The target is a DUF1080 domain-containing protein from an Acidobacteriota bacterium.

Target sequence: MVKYLLLCFAILGLFTTPGMAQSNGWKQLFNGKNMDGWEHVGPGGFKVVDGMLESYGGMGLLWYTGQKFGNSEIRAVYKMRDKNDNSGVFIRIPIKPREPWMPVHYGYEVQIDNDPGNETKEYHSTGSLYSISKALAYPGKGSGQWNTMLITLDGPHTIVTVNGVKVTDYTEGQPAPPRKFDFEPYRGPRPNEGYIGLQNHSNNDIVFFKEVAVRPLQK

Starting minibinder sequence: MRLFVAVLAETKEEAEEAIKAIEAYAKARGYSVDIDVEENQEFGNGIRLTPISAVIKSPGYKDR

The two are predicted to dock like this:
Amino acid sequence: MVKYLLLCFAILGLFTTPGMAQSNGWKQLFNGKNMDGWEHVGPGGFKVVDGMLESYGGMGLLWYTGQKFGNSEIRAVYKMRDKNDNSGVFIRIPIKPREPWMPVHYGYEVQIDNDPGNETKEYHSTGSLYSISKALAYPGKGSGQWNTMLITLDGPHTIVTVNGVKVTDYTEGQPAPPRKFDFEPYRGPRPNEGYIGLQNHSNNDIVFFKEVAVRPLQK
Amino acid sequence: MRLFVAVLAETKEEAEEAIKAIEAYAKARGYSVDIDVEENQEFGNGIRLTPISAVIKSPGYKDR
């Protein structure tokens, strides 16, 4: 492979984030430069490295303070450092989160964890609603590879695709397994409009986000 | 000491009562209180709720 072609790909990658994606009404929530519009609730969090959000520390939350989201599409482009790294995209958060566990309990976590384990762990894999709605497929790419997650919020209806494959198709009121442990989300409804955020799971998990964007629902 | 309280209030009266109780608890102890009240909004089951959260801190508490 010619060295000059690799440089061109890096430049082309930069050209695809703002101009082409923006033509369909996408608003970039992460600006690629700093944390404007975002707030940490620690001890863990994210830092900006090379135009990406990079997770660090223990259990933490980076949430977007500028608005709530409903009847919208959310696009997150992320990669894992290691194949077993864990993160998530929080949605439908009803209250300004002041604890990193609050979105786990009162929102939904669109999971980022490619560890499929045995069949009973399907409620914990990438694109599932953690502990609530099991994954329909396992399309997550492994370490170092970029994944595109698309989350559709349509009233009480949530659809998740990862790399173009549907993983979640959930409507409020569909049954979830009984809650057993304090770390699991409360069952019951979520708001139609809510805050969003990004999870740092633990000190050993490193996940990168180069894009978090939103647009009005296209119906 | 730091306390976090979350309430999903079903009525205006319930929301007002919760806020008053939170404020009274903090005032009686000389604690600071910070309360957020969200707009009454529709949840997926069709009911409307008013989300309330509060952080209460004793004097001299430092966030980490």

Every structure and binding outcome described here is a computational prediction, not a measurement.

What happens when the starting binder, our first reference, takes Ile35Val, Glu42Asp and Ser53Lys together? The variant ranks far lower, and no reliable binding pose emerges. In the reference, the binder's Glu42 makes a backbone hydrogen bond with target Asn192, Ser53 rests against target Ile95, and Ile35 has no consistent contact. A long, charged lysine may sit poorly beside that isoleucine, but the three effects cannot be separated.

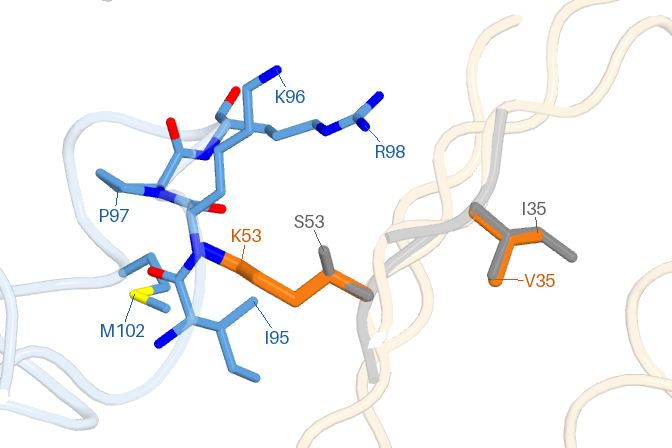
Ser53Lys and Ile35Val overlaid on the reference pose near target Ile95, Lys96 and Arg98, with old side chains gray, new ones orange and target residues blue. Each close-up shows one of several predicted models, with close polar atoms joined by dashes; a bond that most other predictions lack is treated as absent in the text.

Can the binder's third strand take Gln41Asp? Predicted binding is sharply reduced, and the complex cannot be modelled with confidence. Gln41 hydrogen-bonds to target Lys68, so an acid might seem a natural replacement. Aspartate is shorter, though, and its charge could be unwelcome near target Glu193.

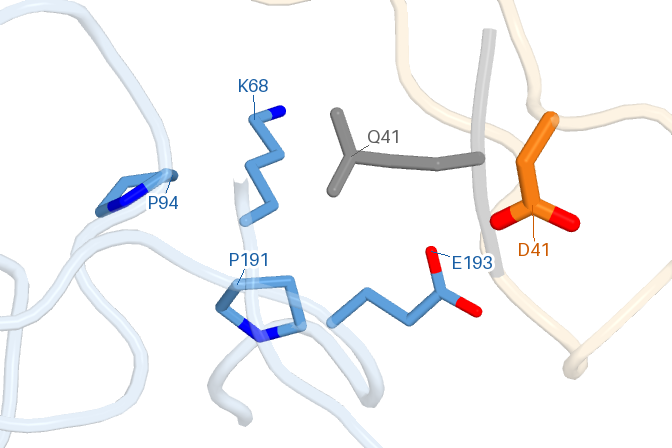
Gln41Asp on the reference pose, with target Lys68, Pro94, Pro191 and Glu193.

How does Ala6Lys fare on the first strand? It is predicted to be very damaging, leaving no dependable pose. Ala6 makes no lasting contact, but it lies near the target's Ile95, Met102 and Tyr106. Placing a charge among these largely nonpolar side chains is probably costly.

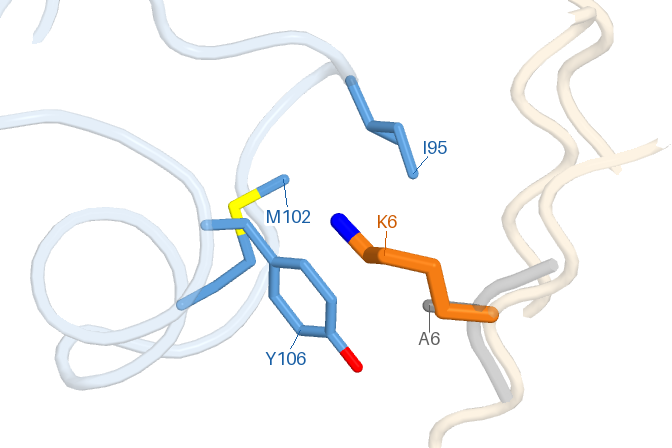
Ala6Lys on the reference pose, beside target Ile95, Met102 and Tyr106.

What about combining Leu8Ile, Asp36Glu and Ile52Arg? This variant ranks far below the reference and has no trustworthy placement. The binder's Asp36 lies against target Lys96 and forms a salt bridge with Arg98, while Ile52 only grazes target Ile95 and Leu8 has no regular partner. A longer acid could misalign the bridge, or arginine could disturb the binder's fold, but neither is tested alone.

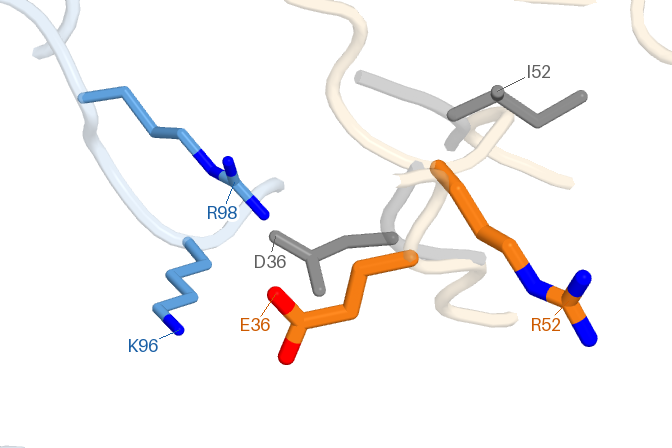
Asp36Glu and Ile52Arg on the reference pose, near target Lys96 and Arg98.

Does swapping one positive residue for another, Arg2Lys, matter? Predicted binding is essentially unchanged, and the reference stays. Arg2 hydrogen-bonds to the backbone of target Arg98 and pairs with target Glu99, whereas lysine keeps no stable contact. These interactions at the start of the first strand therefore appear dispensable.

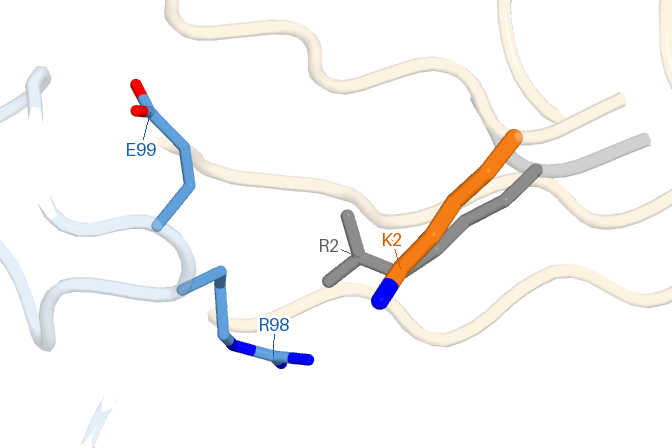
Arg2Lys beside target Arg98 and Glu99.

What does an aromatic ring do at position 41, as Gln41Tyr? The variant ranks much lower, with no credible pose. Tyrosine can form hydrogen bonds, but its rigid ring is unlikely to meet target Lys68 as glutamine does, and it may crowd target Pro94 and Pro191. With both aspartate and tyrosine faring poorly, the site seems to suit a flexible, neutral side chain of moderate size.

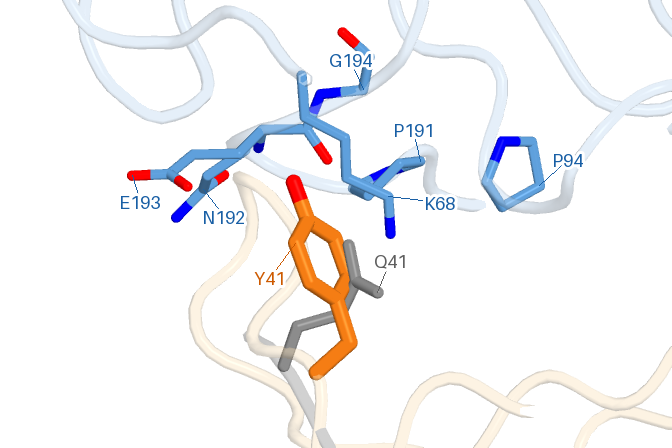
Gln41Tyr on the reference pose, among target Lys68, Pro94, Pro191 and Asn192.

What comes of Glu42Leu, one residue along? Predicted binding is greatly improved, and this variant becomes the reference. Leucine keeps the backbone hydrogen bond with target Asn192 and also packs against that residue. Trading a charged group for a nonpolar one may make this backbone pairing easier to shield from water.

The interface shifts elsewhere too. The binder's Ser53 gains hydrogen bonds to target Arg98 and the Lys96 backbone, while Arg2 loses its bond to the Arg98 backbone and Asn45 lets go of target Pro189.

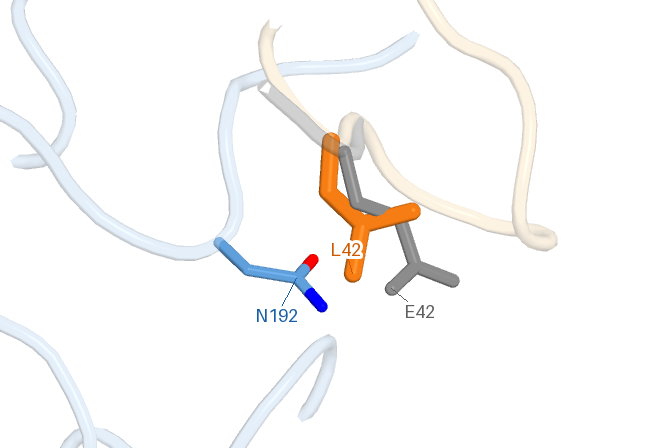
Glu42Leu next to target Asn192.

With Leu42 in place, what is the effect of Phe4Lys? The substitution is predicted to be severely damaging, and the binder finds no convincing pose. Phe4 lies against target Arg98 and Glu99. Lysine could in principle pair with the glutamate, but it gives up a broad, flat surface and puts a positive charge beside the arginine, which may explain the loss.

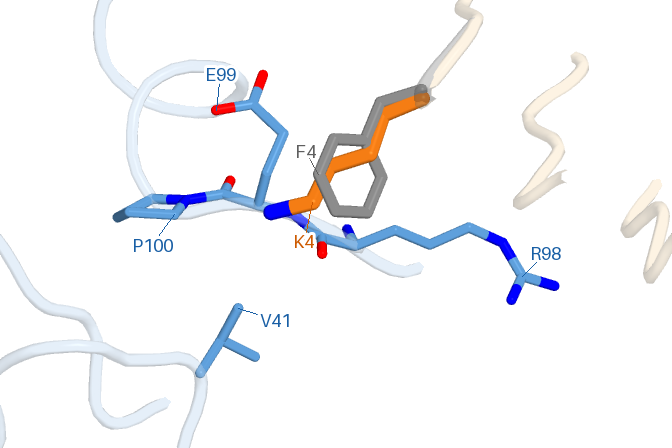
Phe4Lys on the reference pose, facing target Arg98, Glu99 and Pro100.

How do Phe4Met, Asp36Tyr and Ser53Lys behave as a set? They rank far lower, and the pose becomes uncertain. All three binder positions meet target Arg98 in the reference: Phe4 by packing, Asp36 by a salt bridge and Ser53 by hydrogen bonds. Removing an acid and adding a base around that arginine looks unfavorable, although no single substitution can be blamed.

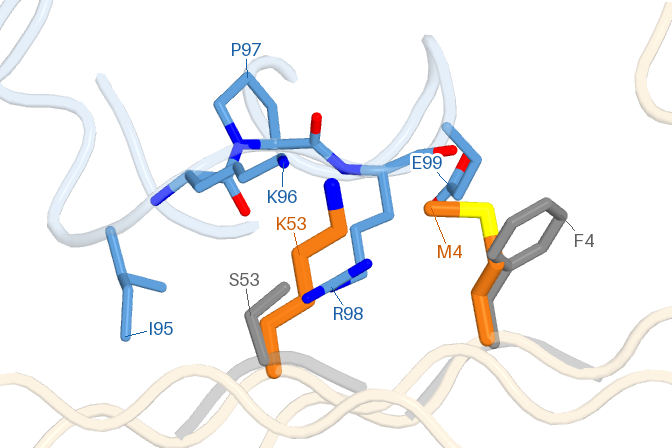
Ser53Lys and Phe4Met on the reference pose, along target Ile95, Lys96, Arg98 and Glu99.

What if three side chains shrink, through Ile35Val, Asp36Ala and Leu42Val? Predicted binding is heavily reduced, with no well-defined complex. Alanine cannot reproduce Asp36's salt bridge to target Arg98, and valine may cover target Asn192 less well than leucine. Ile35 only brushes Arg98. The lost bridge is a plausible cause, but the combination leaves that open.

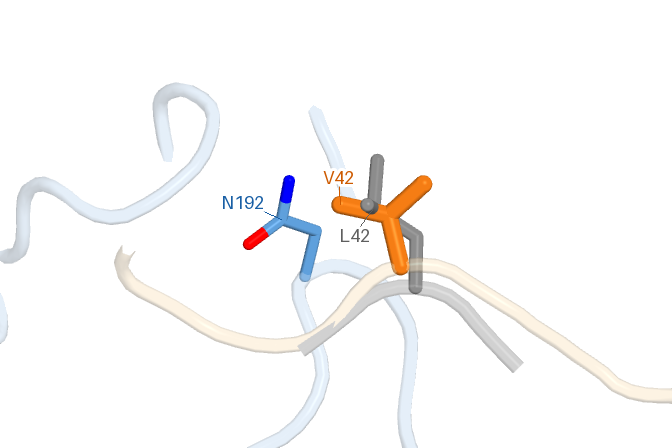
Leu42Val alongside target Asn192.

Can the second strand accommodate Glu38Tyr? The variant ranks far beneath the reference and cannot be placed reliably. The binder's Glu38 forms a salt bridge with target Lys68, packs against Ile95 and hydrogen-bonds to Tyr195. Tyrosine removes the charge and adds bulk among these residues, and this variant alone cannot tell us which matters more.

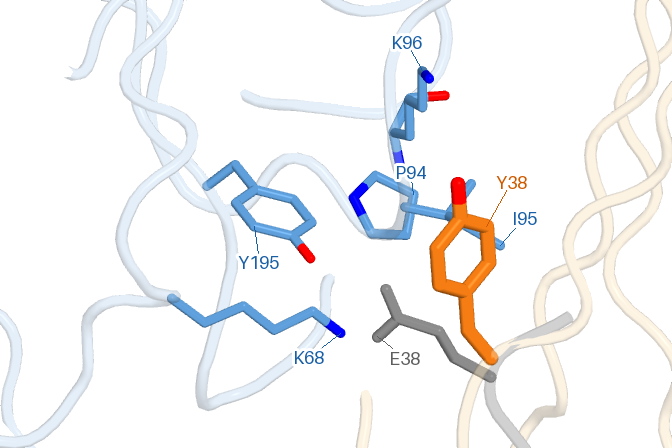
Glu38Tyr on the reference pose, surrounded by target Lys68, Pro94, Ile95 and Tyr195.

What does Ala6Phe do where lysine was tried earlier? It is predicted to be advantageous and is carried forward with Leu42. In the reference, Ala6 now touches target Tyr106, but the phenyl ring reaches Pro94 and Ile95 as well. It appears to fill a hydrophobic patch that alanine leaves mostly bare, which also fits the poor showing of lysine.

Around it, the binder's Phe4 picks up target Met102, Gly44 gains a backbone hydrogen bond to Asn192, and Arg2 forms a salt bridge with Glu99. The binder's Leu8 loses contact with target Tyr106, and Ser53 loosens its hold on Ile95 and Lys96.

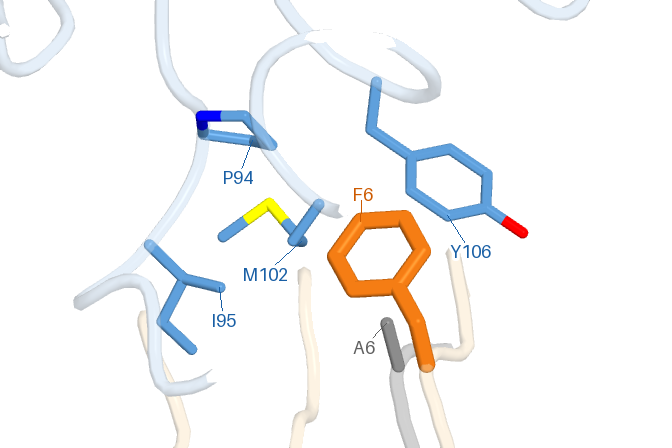
Ala6Phe with target Pro94, Ile95, Met102 and Tyr106.

How does this reference respond to Asp34Ala, Glu38Gln and Asn45Arg? The variant ranks far lower and adopts a different pose. The salt bridges from binder Asp34 to target Arg98 and from Glu38 to Lys68 both disappear, as does Asn45's packing against Pro189. Ala34 now skims target Pro189, Gln38 lies against target Tyr186, and Arg45 has no settled partner. Losing acids while adding a base may weaken the match to this positively charged site, though the individual contributions are unknown.

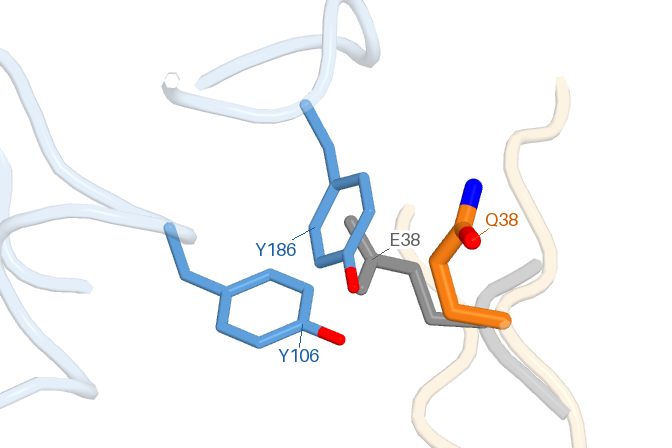
Glu38Gln, with the earlier binder overlaid on the variant's pose, near target Tyr106 and Tyr186.

What follows from Val37Trp on the second strand? Predicted binding is much reduced, and no pose can be trusted. Val37 makes only glancing contact with target Ile95, so lost contacts do not explain the result. The large indole may disrupt the binder's own packing or its approach to the target.

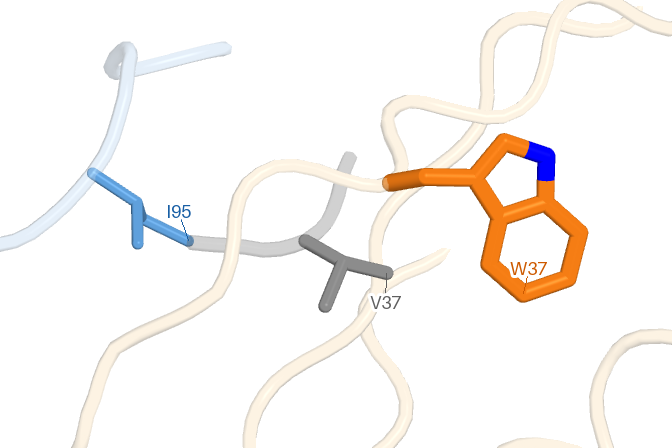
Val37Trp near target Ile95.

Is Phe43Met a change that the third strand notices? It ranks lower, so Phe43 stays. Methionine touches the same target residues, Pro189, Arg190 and Pro191, but a flexible chain probably fits against prolines less well than an aromatic ring does. The binder's Phe6 gains contact with target Met102 and Gln41 with Pro94. Against that, Phe4 loses Met102, Arg2 loses its salt bridge, and Glu38 loses its hydrogen bond to target Tyr195.

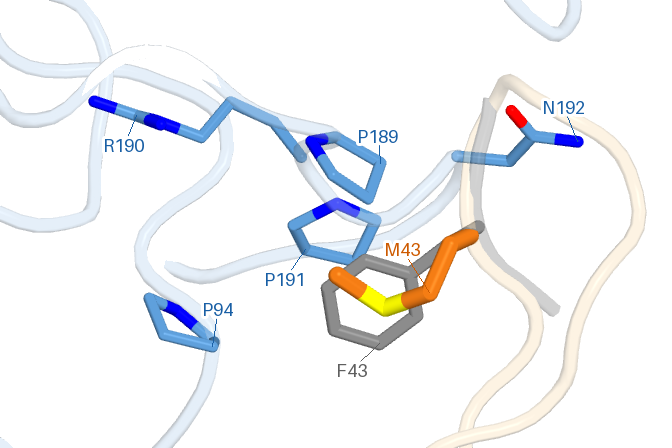
Phe43Met against target Pro94, Pro189, Arg190 and Pro191.

What do Arg2Glu, Phe43Tyr and Ser53Met do together? Predicted binding is improved, and all three enter the reference. Tyr43 keeps an aromatic ring against target Pro189, Arg190 and Pro191. Met53 packs against target Ile95 and Arg98, where serine had only slight contact with Ile95 and Lys96. Glu2 gives up arginine's links to target Arg98 and Glu99, and contact with target Met102 passes from the binder's Phe4 to Phe6. Extra nonpolar packing at position 53 is an appealing explanation, but the credit belongs to the group.

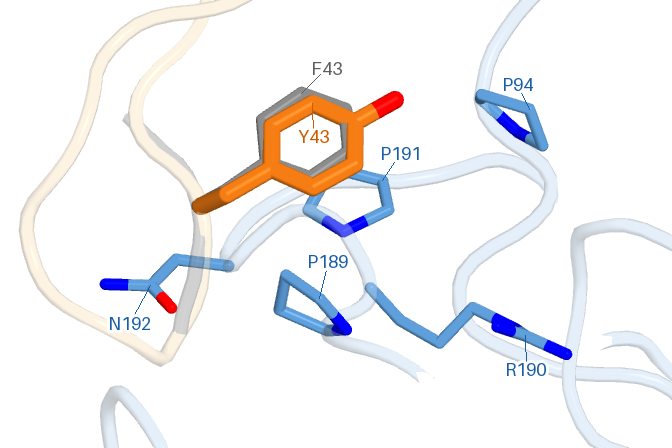
Phe43Tyr beside target Pro94, Pro189, Arg190 and Pro191.

What happens when Glu38Ala trims that acid to a methyl group? The substitution is predicted to be tolerated, with no clear gain, so Glu38 is kept. Alanine still touches target Ile95 but loses the salt bridge to Lys68. The bridge seems optional in this design, which suggests that the earlier trouble with tyrosine came more from bulk than from lost charge.

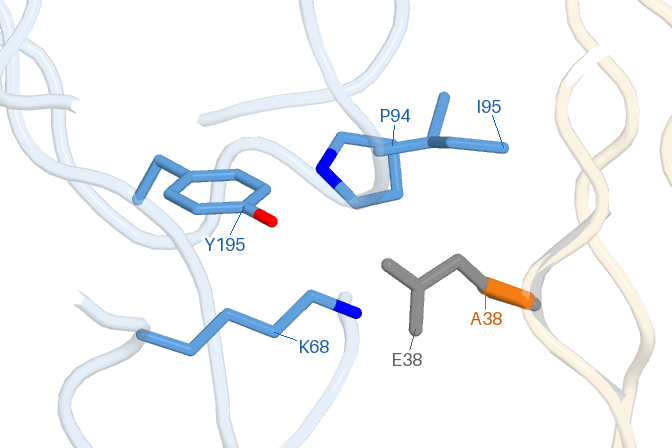
Glu38Ala amid target Lys68, Pro94, Ile95 and Tyr195.

How does Leu42Pro compare with the reference? Predicted binding is about unchanged, and Leu42 remains. Proline preserves both the packing and the backbone hydrogen bond with target Asn192. Since proline has no backbone NH, it must make that bond through its carbonyl. The binder's Gln41 loses its hydrogen bond to target Lys68 at no evident cost, so that bond alone is unlikely to explain the sensitivity of position 41.

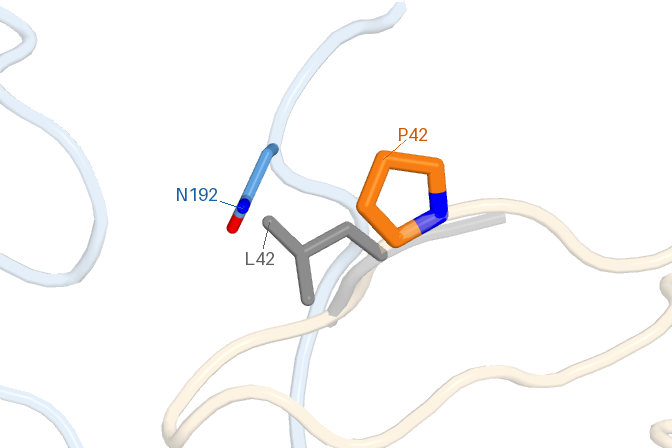
Leu42Pro adjacent to target Asn192.

The best design overall carries Arg2Glu, Ala6Phe, Glu42Leu, Phe43Tyr and Ser53Met. It ranks far higher than the starting binder, and its interface is predicted with confidence.

Final sequence: MELFVFVLAETKEEAEEAIKAIEAYAKARGYSVDIDVEENQLYGNGIRLTPIMAVIKSPGYKDR

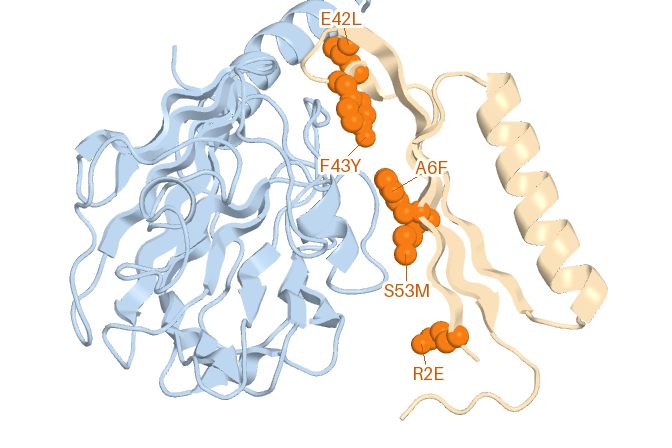
The whole final complex, with the target pale blue, the binder pale orange and side chains that differ from the start as orange spheres.

The predictions favor a binder that covers the target's nonpolar surface around Pro94 and Ile95 while pairing backbones with its Arg190 to Asn192 loop. At binder position 6, phenylalanine reaches target Pro94, Ile95, Met102 and Tyr106, supported by the binder's Pro51 and Met53. Position 42 does best with a nonpolar residue, leucine or proline, against target Asn192. Position 43 prefers an aromatic ring over target Pro189 to Pro191, with the binder's Gly44 adding backbone hydrogen bonds beside it.

Target Arg98 is the other focus. The best design packs Phe4, Met53 and Val55 against it and offers salt bridges from Asp34 and Asp36, although neither acid was changed on its own. Binder position 41 is best left as glutamine, whereas the contacts of Arg2 and the charge of Glu38 appear expendable.

The predictions argue against lysine at binder positions 4 and 6, large aromatic residues at 37, 38 and 41, aspartate at 41, and methionine at 43. Lysine at 53 and the removal of the acids facing target Arg98 also merit caution, though that evidence comes only from combined substitutions.